# Fitting a nanobody to an acidic and aromatic surface

Carboxylates are costly to bury without a hydrogen-bonding partner, while nonpolar side chains favor being covered. The site studied here, on a DUF551 domain-containing protein from Morganella, sets acidic loops beside aromatic and aliphatic patches, so a binder must accommodate both.

Target sequence: MQNRISHIEPQRDEYGFWSHPEIPAMEAPDEVKAWLNENNLEYGRTNLEDDLNSDDPAWVAYFENGNPDCSLWQPTPPAGDGWIMAWITDTDDGPACVWVRYKD

Starting nanobody: QVQLQESGGGLVQAGGSLRLSCAASGTIVSLSTSGWYRQAPGKEREFVATIYRLGGTEYADSVKGRFTISRDNAKNTVYLQMNSLKPEDTAVYYCAVMDADPLPAYYWGQGTQVTVSS

This is the structural model for those sequences.
Amino acid sequence: MQNRISHIEPQRDEYGFWSHPEIPAMEAPDEVKAWLNENNLEYGRTNLEDDLNSDDPAWVAYFENGNPDCSLWQPTPPAGDGWIMAWITDTDDGPACVWVRYKD
Amino acid sequence: QVQLQESGGGLVQAGGSLRLSCAASGTIVSLSTSGWYRQAPGKEREFVATIYRLGGTEYADSVKGRFTISRDNAKNTVYLQMNSLKPEDTAVYYCAVMDADPLPAYYWGQGTQVTVSS
Repeated sequence: MQNRISHIEPQRDEYGFWSHPEIPAMEAPDEVKAWLNENNLEYGRTNLEDDLNSDDPAWVAYFENGNPDCSLWQPTPPAGDGWIMAWITDTDDGPACVWVRYKD
Repeated sequence: QVQLQESGGGLVQAGGSLRLSCAASGTIVSLSTSGWYRQAPGKEREFVATIYRLGGTEYADSVKGRFTISRDNAKNTVYLQMNSLKPEDTAVYYCAVMDADPLPAYYWGQGTQVTVSS
């Protein structure tokens, strides 16, 4: 059983990516969905591409210039209270931030 | 079906070198974050190195300056060059590829043993 996930200020690496240290590395999407259910968590996702205007320096650096560094991007949390940042990760659609929240 | 096959492990004297390979199928490593992790007996699996989709690399402090991650997109293969090996590097080394759609999850290889004798 997982202890409750703490809100932690992200310690982003030199490219701006981060994984919450209390969240285990998990295999395949099915294991992650099972983990969310076991811990009574829901998730939200913010993609850099949609979160910023296409003239924003962070958007231009990643999508136009091919710069892997997304450190200037400050992901917008989903609507509502209680969101905990879980991952800032690199995807084939660009950088994404995944948030989790207890359903209670 | 994603499959990752590690090779290149073995027994080596301290101070020596090994190059690990991870041949991938069912995924394209140039479109994913890839990495290497290791697990010593009685210890938790720990991060070693990652290479991001656009080519940035990160390393655990314990291997920085000695290990280099790279990939060959034409061969769909990720590499770990390990130099100046120490007995503390003894572990099973796992290749990992992250699938982050919709949630971050890792596909893992079967592992390759690296043993560094003093």

All structures and changes in binding described here are computed, not measured. Numbering runs sequentially along each chain rather than following an antibody scheme. Each design is built on, and compared with, the best so far, called the template.

## Gly56Arg/Tyr106Phe

The binder's Gly56, in CDR2, grazes target Tyr15 and Pro68, while Tyr106, in CDR3, bonds backbone to backbone with target Met26 and Ala28. For this pair of swaps, the predicted result is a large loss of binding, with no reliable placement on the target. Phenylalanine retains the backbone groups, so crowding by arginine is plausible, though unproven.

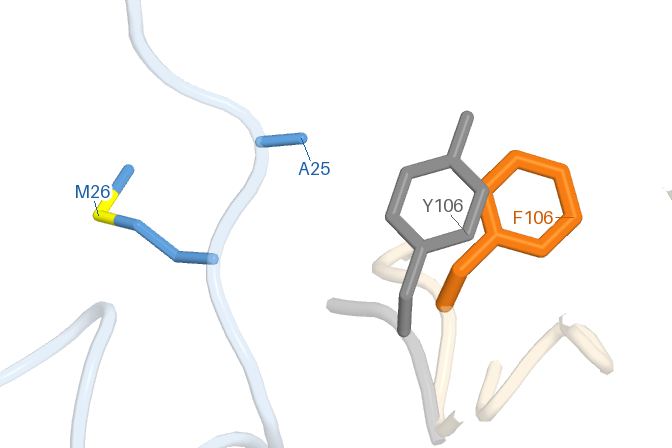
Tyr106Phe overlaid on the template's pose near target Ala25 and Met26, with the old side chain gray, the new one orange and target residues blue. These views use one predicted model apiece and draw its polar contacts as dashes; only those that persist from model to model count as bonds in the text.

## Thr33Ala/Met98Leu

Thr33, in the binder's CDR1, brushes target Asp90, and Met98, in CDR3, rests against target Thr89. In the model, these swaps seem binding-neutral. Ala33 and Leu98 touch the same partners lightly, suggesting that neither original side chain is essential. The template stays.

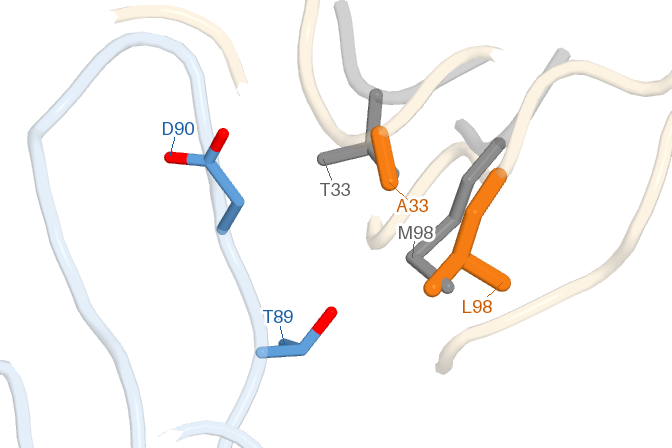
Thr33Ala and Met98Leu beside target Thr89 and Asp90.

## Tyr52Phe/Arg53Lys

In CDR2, Tyr52 hydrogen-bonds to target Asp13 and lies against Tyr15 and Phe17. Arg53 bonds to target Tyr62, contacts Asp92 and binds Asp90 through its backbone. With both swaps, the complex is expected to be far less stable, and its geometry is uncertain. These conservative changes remove a hydroxyl and a guanidinium group, either of which may matter.

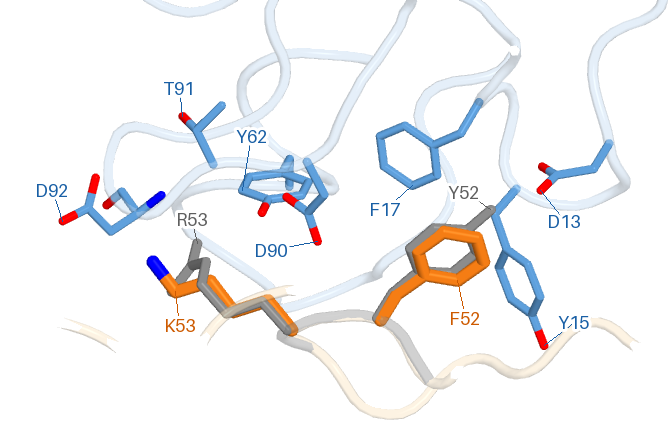
Tyr52Phe and Arg53Lys overlaid on the template's pose near target Asp13, Tyr62 and Asp92.

## Tyr52Arg/Glu58Leu

The binder's Tyr52 and Glu58 both contact target Asp13 and Tyr15. Glu58, also in CDR2, bonds to the backbone of target Glu14 but brings its charge close to both acids. Once the swaps are introduced, the nanobody is predicted to bind much more weakly, without a dependable pose. Arginine may complement the acids in charge yet fit poorly where a ring lay.

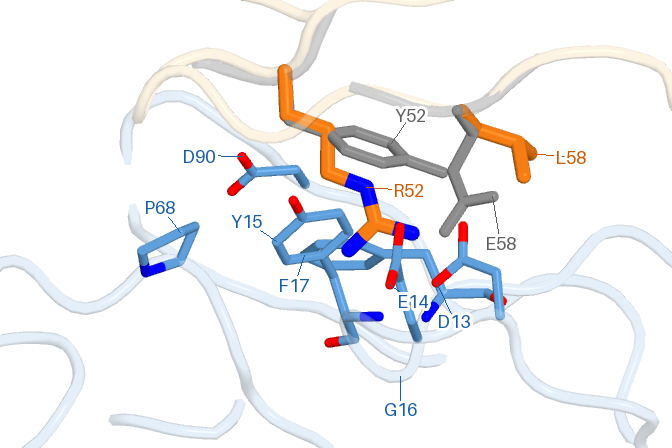
Tyr52Arg and Glu58Leu overlaid on the template's pose near target Asp13, Glu14 and Tyr15.

## Glu58Leu/Met98Leu

The binder's Glu58 sits by target Asp13 and Glu14, and Met98 against target Thr89. The computed verdict is a large gain, and this design becomes the template.

Leu58 gives up the hydrogen bond but packs against both acids without like-charge repulsion, while Leu98 keeps the Thr89 contact. Since Met98Leu appeared earlier in a neutral design, relief of repulsion is the likelier explanation. This also points to Tyr52Arg as the liability in the preceding design.

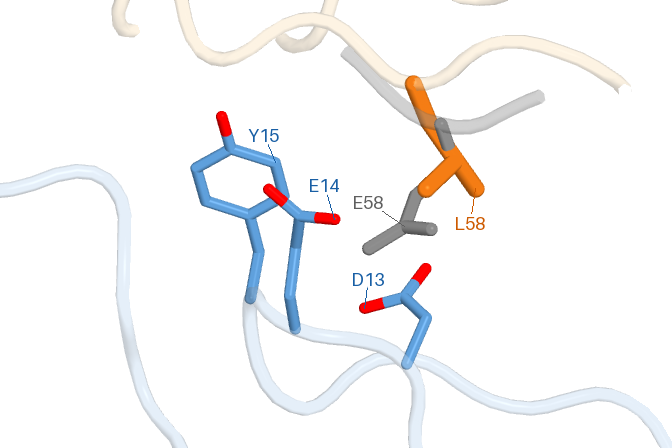
Glu58Leu beside target Asp13, Glu14 and Tyr15.

## Gly56Leu/Asp101Tyr

The binder's Gly56 skims target Tyr15 and Pro68, and Asp101, in CDR3, scarcely reaches target Arg45. Predicted affinity after these swaps is much lower, and no credible complex emerges. Both designs that enlarge Gly56 fare badly, hinting at limited room or a need for glycine's flexibility, though each carries another swap.

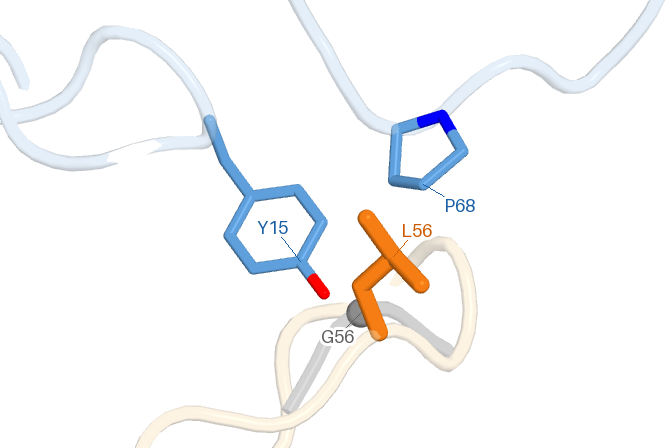
Gly56Leu overlaid on the template's pose near target Tyr15 and Pro68.

## Leu58Glu/Leu103Phe

The binder's Leu58 covers target Asp13 and Glu14, while Leu103, in CDR3, nestles against target Val32, Leu36 and Tyr43. The modelled result is a large loss relative to the template.

Phe103 extends its reach to target Trp35, Trp87, Val98 and Val100, and the binder's Ser30 and Ser32 gain bonds to target Asp92. However, Glu58 restores the like-charge encounter, which may outweigh these additions. The ring's own effect is unresolved.

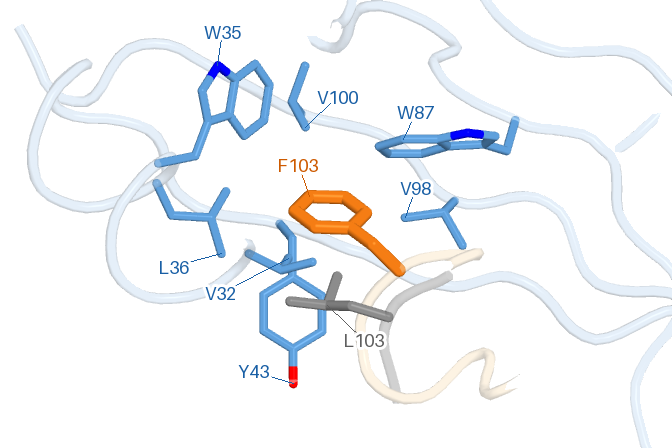
Leu103Phe among target Val32, Trp35, Leu36, Tyr43 and Trp87.

## Leu31Val/Tyr52Phe

Leu31, in CDR1, lightly touches target Thr91 and Asp92, and Tyr52 bonds to target Asp13. By prediction, the pair hurts binding badly. Val31 remains peripheral. Phe52 still lies against target Tyr15 and Phe17 and now meets Asp90, but it cannot bond to Asp13. The missing hydroxyl is the probable cause, since ring packing survives.

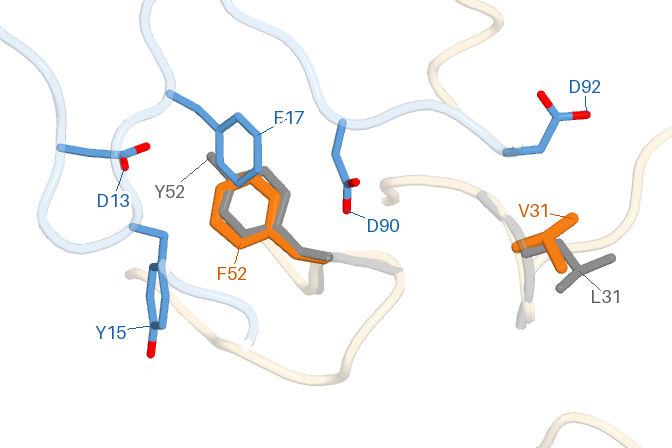
Leu31Val and Tyr52Phe with target Asp13, Tyr15, Phe17 and Asp92.

## Leu31Tyr/Thr33Asn

The binder's Leu31 and Thr33 make only glancing contact with the target stretch from Asp90 to Asp92. With these swaps, the complex should be about as stable as before, according to the model. Tyr31 gains packing and a backbone bond with target Asp92, while Asn33 stays marginal. Elsewhere, contacts with target Thr89 and Met26 lapse, perhaps offsetting the gain. The template is retained.

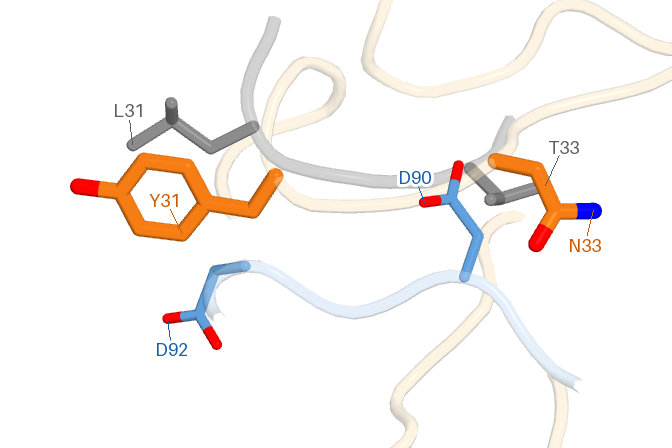
Leu31Tyr and Thr33Asn beside target Asp90 and Asp92.

## Arg53Trp/Thr57Gly

In the template, Arg53 bonds to target Tyr62, Asp90 and the backbone of Thr91. Thr57, in CDR2, uses its own backbone to bond to target Tyr15. After both swaps, the nanobody is a weaker binder in the prediction.

Gly57 preserves its bond. Trp53 keeps the Asp90 bond and packs against Asp92, but loses Tyr62 and Thr91. A long, positive hydrogen-bond donor probably suits this acidic loop better, although glycine may also loosen CDR2.

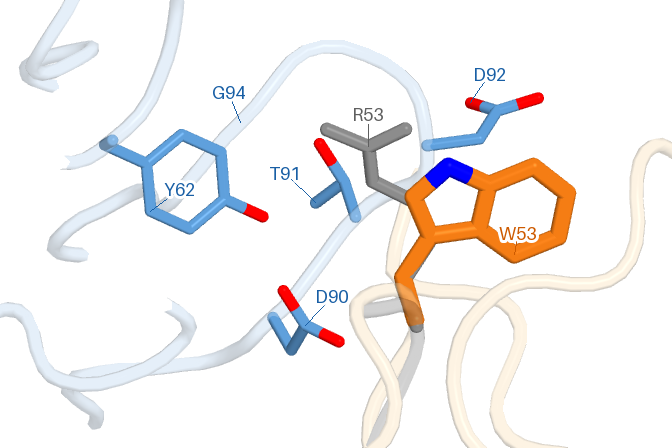
Arg53Trp with target Tyr62, Asp90, Thr91 and Asp92.

## Tyr52Asn/Leu54Phe

The binder's Tyr52 links target Asp13 with Tyr15 and Phe17, while Leu54, also in CDR2, fits against target Tyr62, Gly66 and Pro68. The computed verdict is a large loss, with the binding arrangement unresolved. Asparagine lacks tyrosine's reach and ring, and phenylalanine may overfill leucine's space.

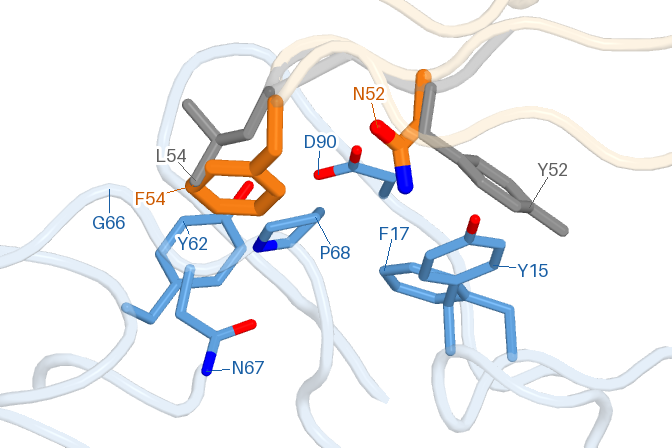
Tyr52Asn and Leu54Phe overlaid on the template's pose near target Tyr15, Phe17, Tyr62 and Pro68.

## Leu31Arg/Thr57Asp

The binder's Leu31 lies at the margin of target Thr91 and Asp92, and Thr57 makes its backbone bond to target Tyr15. Predicted affinity turns out essentially unchanged, so the template stands. Arg31 packs against Asp92, and Asp57 keeps the bond. An interaction made by the backbone can evidently survive quite different side chains.

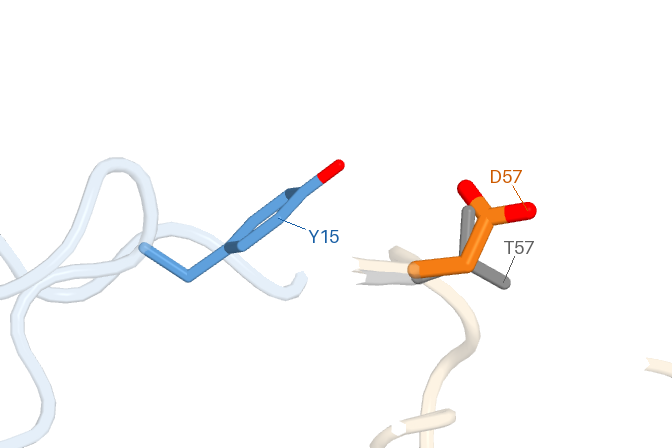
Thr57Asp beside target Tyr15.

## Thr33Gly/Leu54Phe

The binder's Thr33 just reaches target Asp90, whereas Leu54 sits against target Tyr62, Gly66 and Pro68. The predicted result is a large loss of binding, and the nanobody cannot be placed with confidence. Leu54Phe has now appeared in two such designs, which supports a size limit, although Gly33 could itself unsettle CDR1.

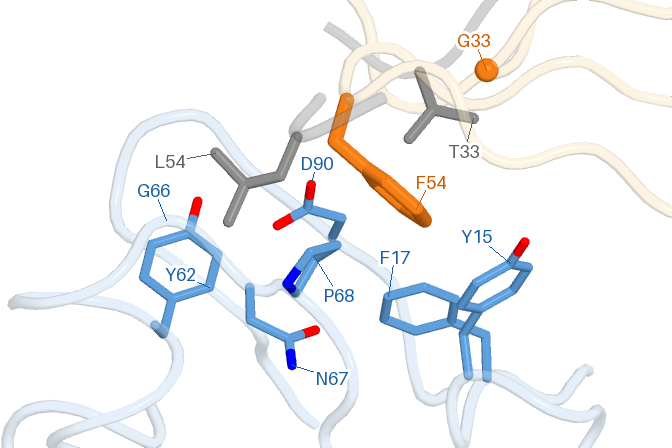
Thr33Gly and Leu54Phe with target Tyr62, Gly66, Pro68 and Asp90.

## Thr33Asn/Ala100Ser

The binder's Thr33 grazes target Asp90. Ala100, in CDR3, touches target Thr91 and bonds through its backbone to target Arg45. In the model, these swaps help binding, and the design becomes the template.

Ser100 keeps the Arg45 bond and adds one to target Thr89, which Leu98 no longer packs against. Asn33 remains a light contact, while the binder's Ser30 and Ser32 bond to target Asp92. Because Thr33Asn also appeared in a neutral design, the new serine hydroxyl is the likelier contributor, though it is not tested alone.

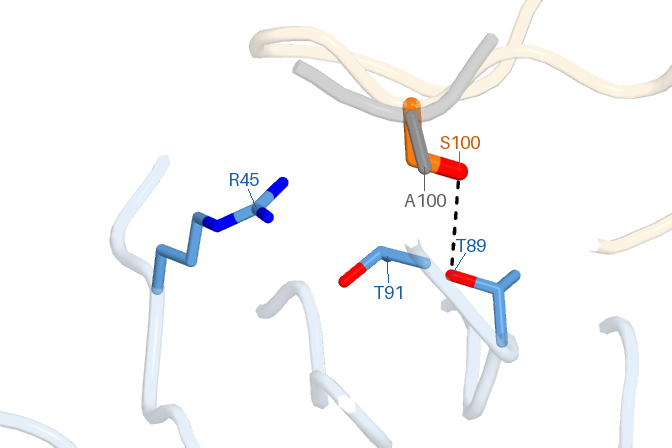
Ala100Ser with target Arg45, Thr89 and Thr91.

## Tyr52Gly/Pro104Lys

The binder's Tyr52 contacts target Asp13, Tyr15, Phe17 and Asp90, and Pro104, in CDR3, rests on target Trp87, Thr89 and Val98. With these swaps, the complex is expected to be much less stable, and no trustworthy pose is found. Glycine removes the ring and hydroxyl, while lysine brings charge to a largely nonpolar patch. Either could be damaging.

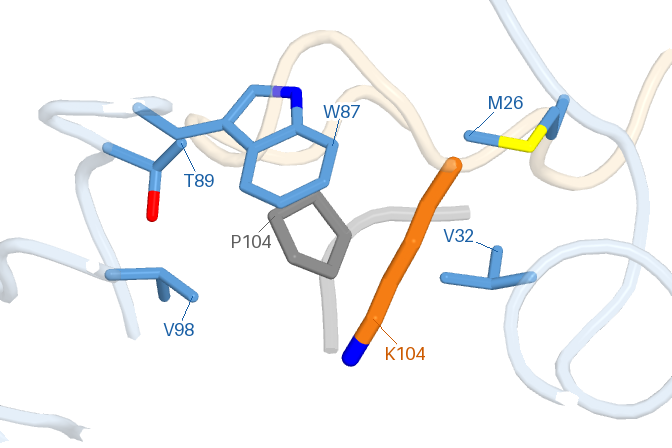
Pro104Lys overlaid on the template's pose near target Trp87, Thr89 and Val98.

## Tyr52Trp/Leu58Gly

The binder's Tyr52 and Leu58 together cover the target loop around Asp13 and Tyr15. Once both are replaced, the nanobody is predicted to be a far weaker binder with an ill-defined position. Tryptophan probably cannot reproduce tyrosine's bonding geometry, and glycine would forfeit leucine's packing.

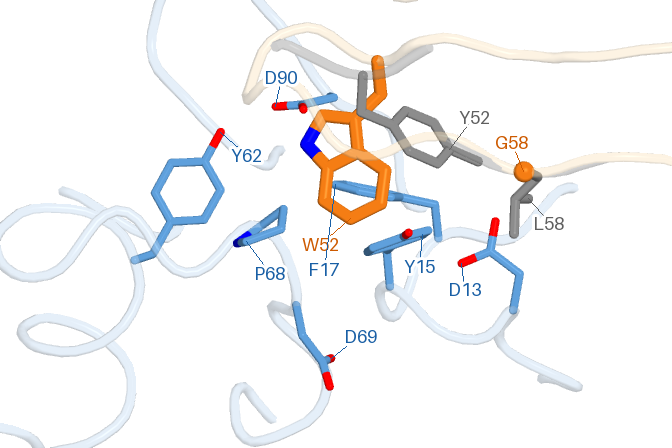
Tyr52Trp and Leu58Gly overlaid on the template's pose near target Asp13, Tyr15 and Phe17.

## Tyr52Asp/Tyr106Ile

The binder's Tyr52 lies between target Asp13 and Asp90. Tyr106 touches target Ala25 and pairs with the backbone of Met26 and Ala28. The computed verdict is a large loss, without a convincing complex. Asp52 would put a negative charge between acids, a plausible penalty that obscures any effect of Ile106.

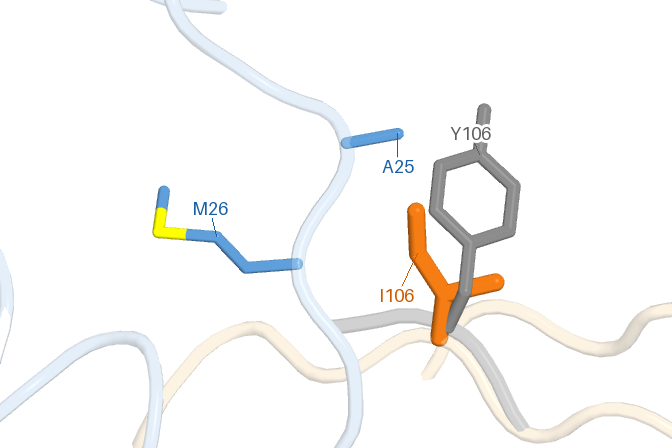
Tyr106Ile overlaid on the template's pose near target Ala25 and Met26.

## Tyr52Phe/Leu58Glu

The binder's Tyr52 bonds to target Asp13, while Leu58 lies against target Asp13, Glu14 and Tyr15. Predicted affinity turns out much lower, and the pose is uncertain. Asp13 would lose a hydrogen-bond donor and gain a like-charged neighbor, consistent with the earlier designs carrying either swap.

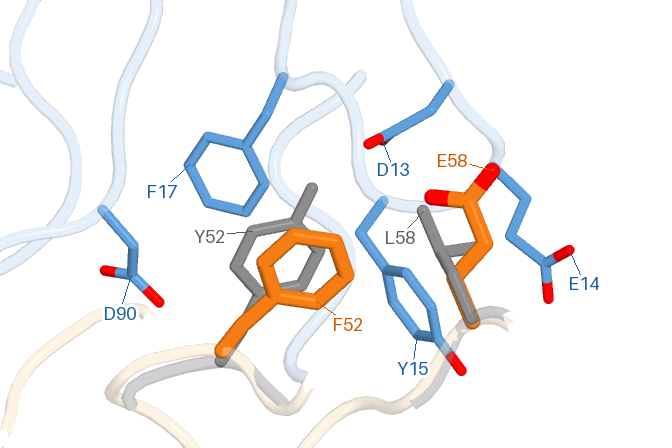
Tyr52Phe and Leu58Glu overlaid on the template's pose near target Asp13, Glu14 and Tyr15.

## The resulting design

The best design carries Thr33Asn/Glu58Leu/Met98Leu/Ala100Ser. It is predicted to bind far better than the starting nanobody, with a confidently modelled interface.

Final sequence: QVQLQESGGGLVQAGGSLRLSCAASGTIVSLSNSGWYRQAPGKEREFVATIYRLGGTLYADSVKGRFTISRDNAKNTVYLQMNSLKPEDTAVYYCAVLDSDPLPAYYWGQGTQVTVSS

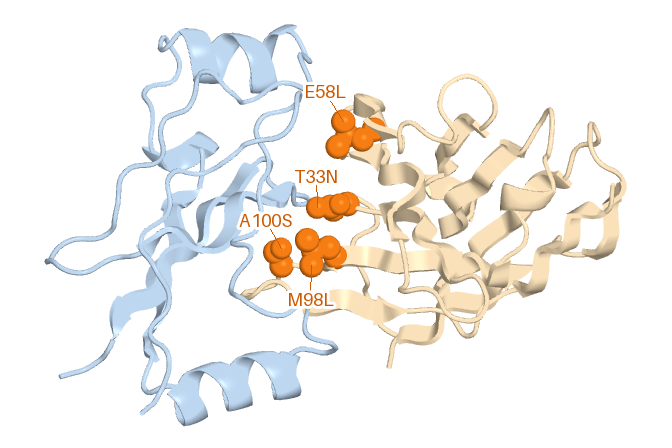
The final complex, with the target pale blue, the binder pale orange and side chains that differ from the start as orange spheres.

## What this target wants

Swaps are always paired here, so preferences at single positions are inferences. At the target's Asp13 loop, the predictions favor tyrosine at binder position 52, supplying both ring and hydroxyl, and uncharged leucine at 58. Every design replacing Tyr52 fares much worse. Nearby, they favor Arg53 against target Tyr62 and the Asp90 loop, compact Leu54 against target Pro68, and glycine at 56.

In CDR3, they favor a small hydroxyl-bearing residue at 100 for target Thr89. The best design also keeps nonpolar Leu103 and Pro104 against the target patch around Val32, Tyr43 and Trp87, and backbone bonds from Tyr106 to target Met26 and Ala28. Binder positions 31, 33, 57 and 98 accept some variation.

The predictions argue against negative charge near target Asp13 and Glu14, extra bulk at binder positions 54 and 56, and the assumption that more contacts mean tighter binding.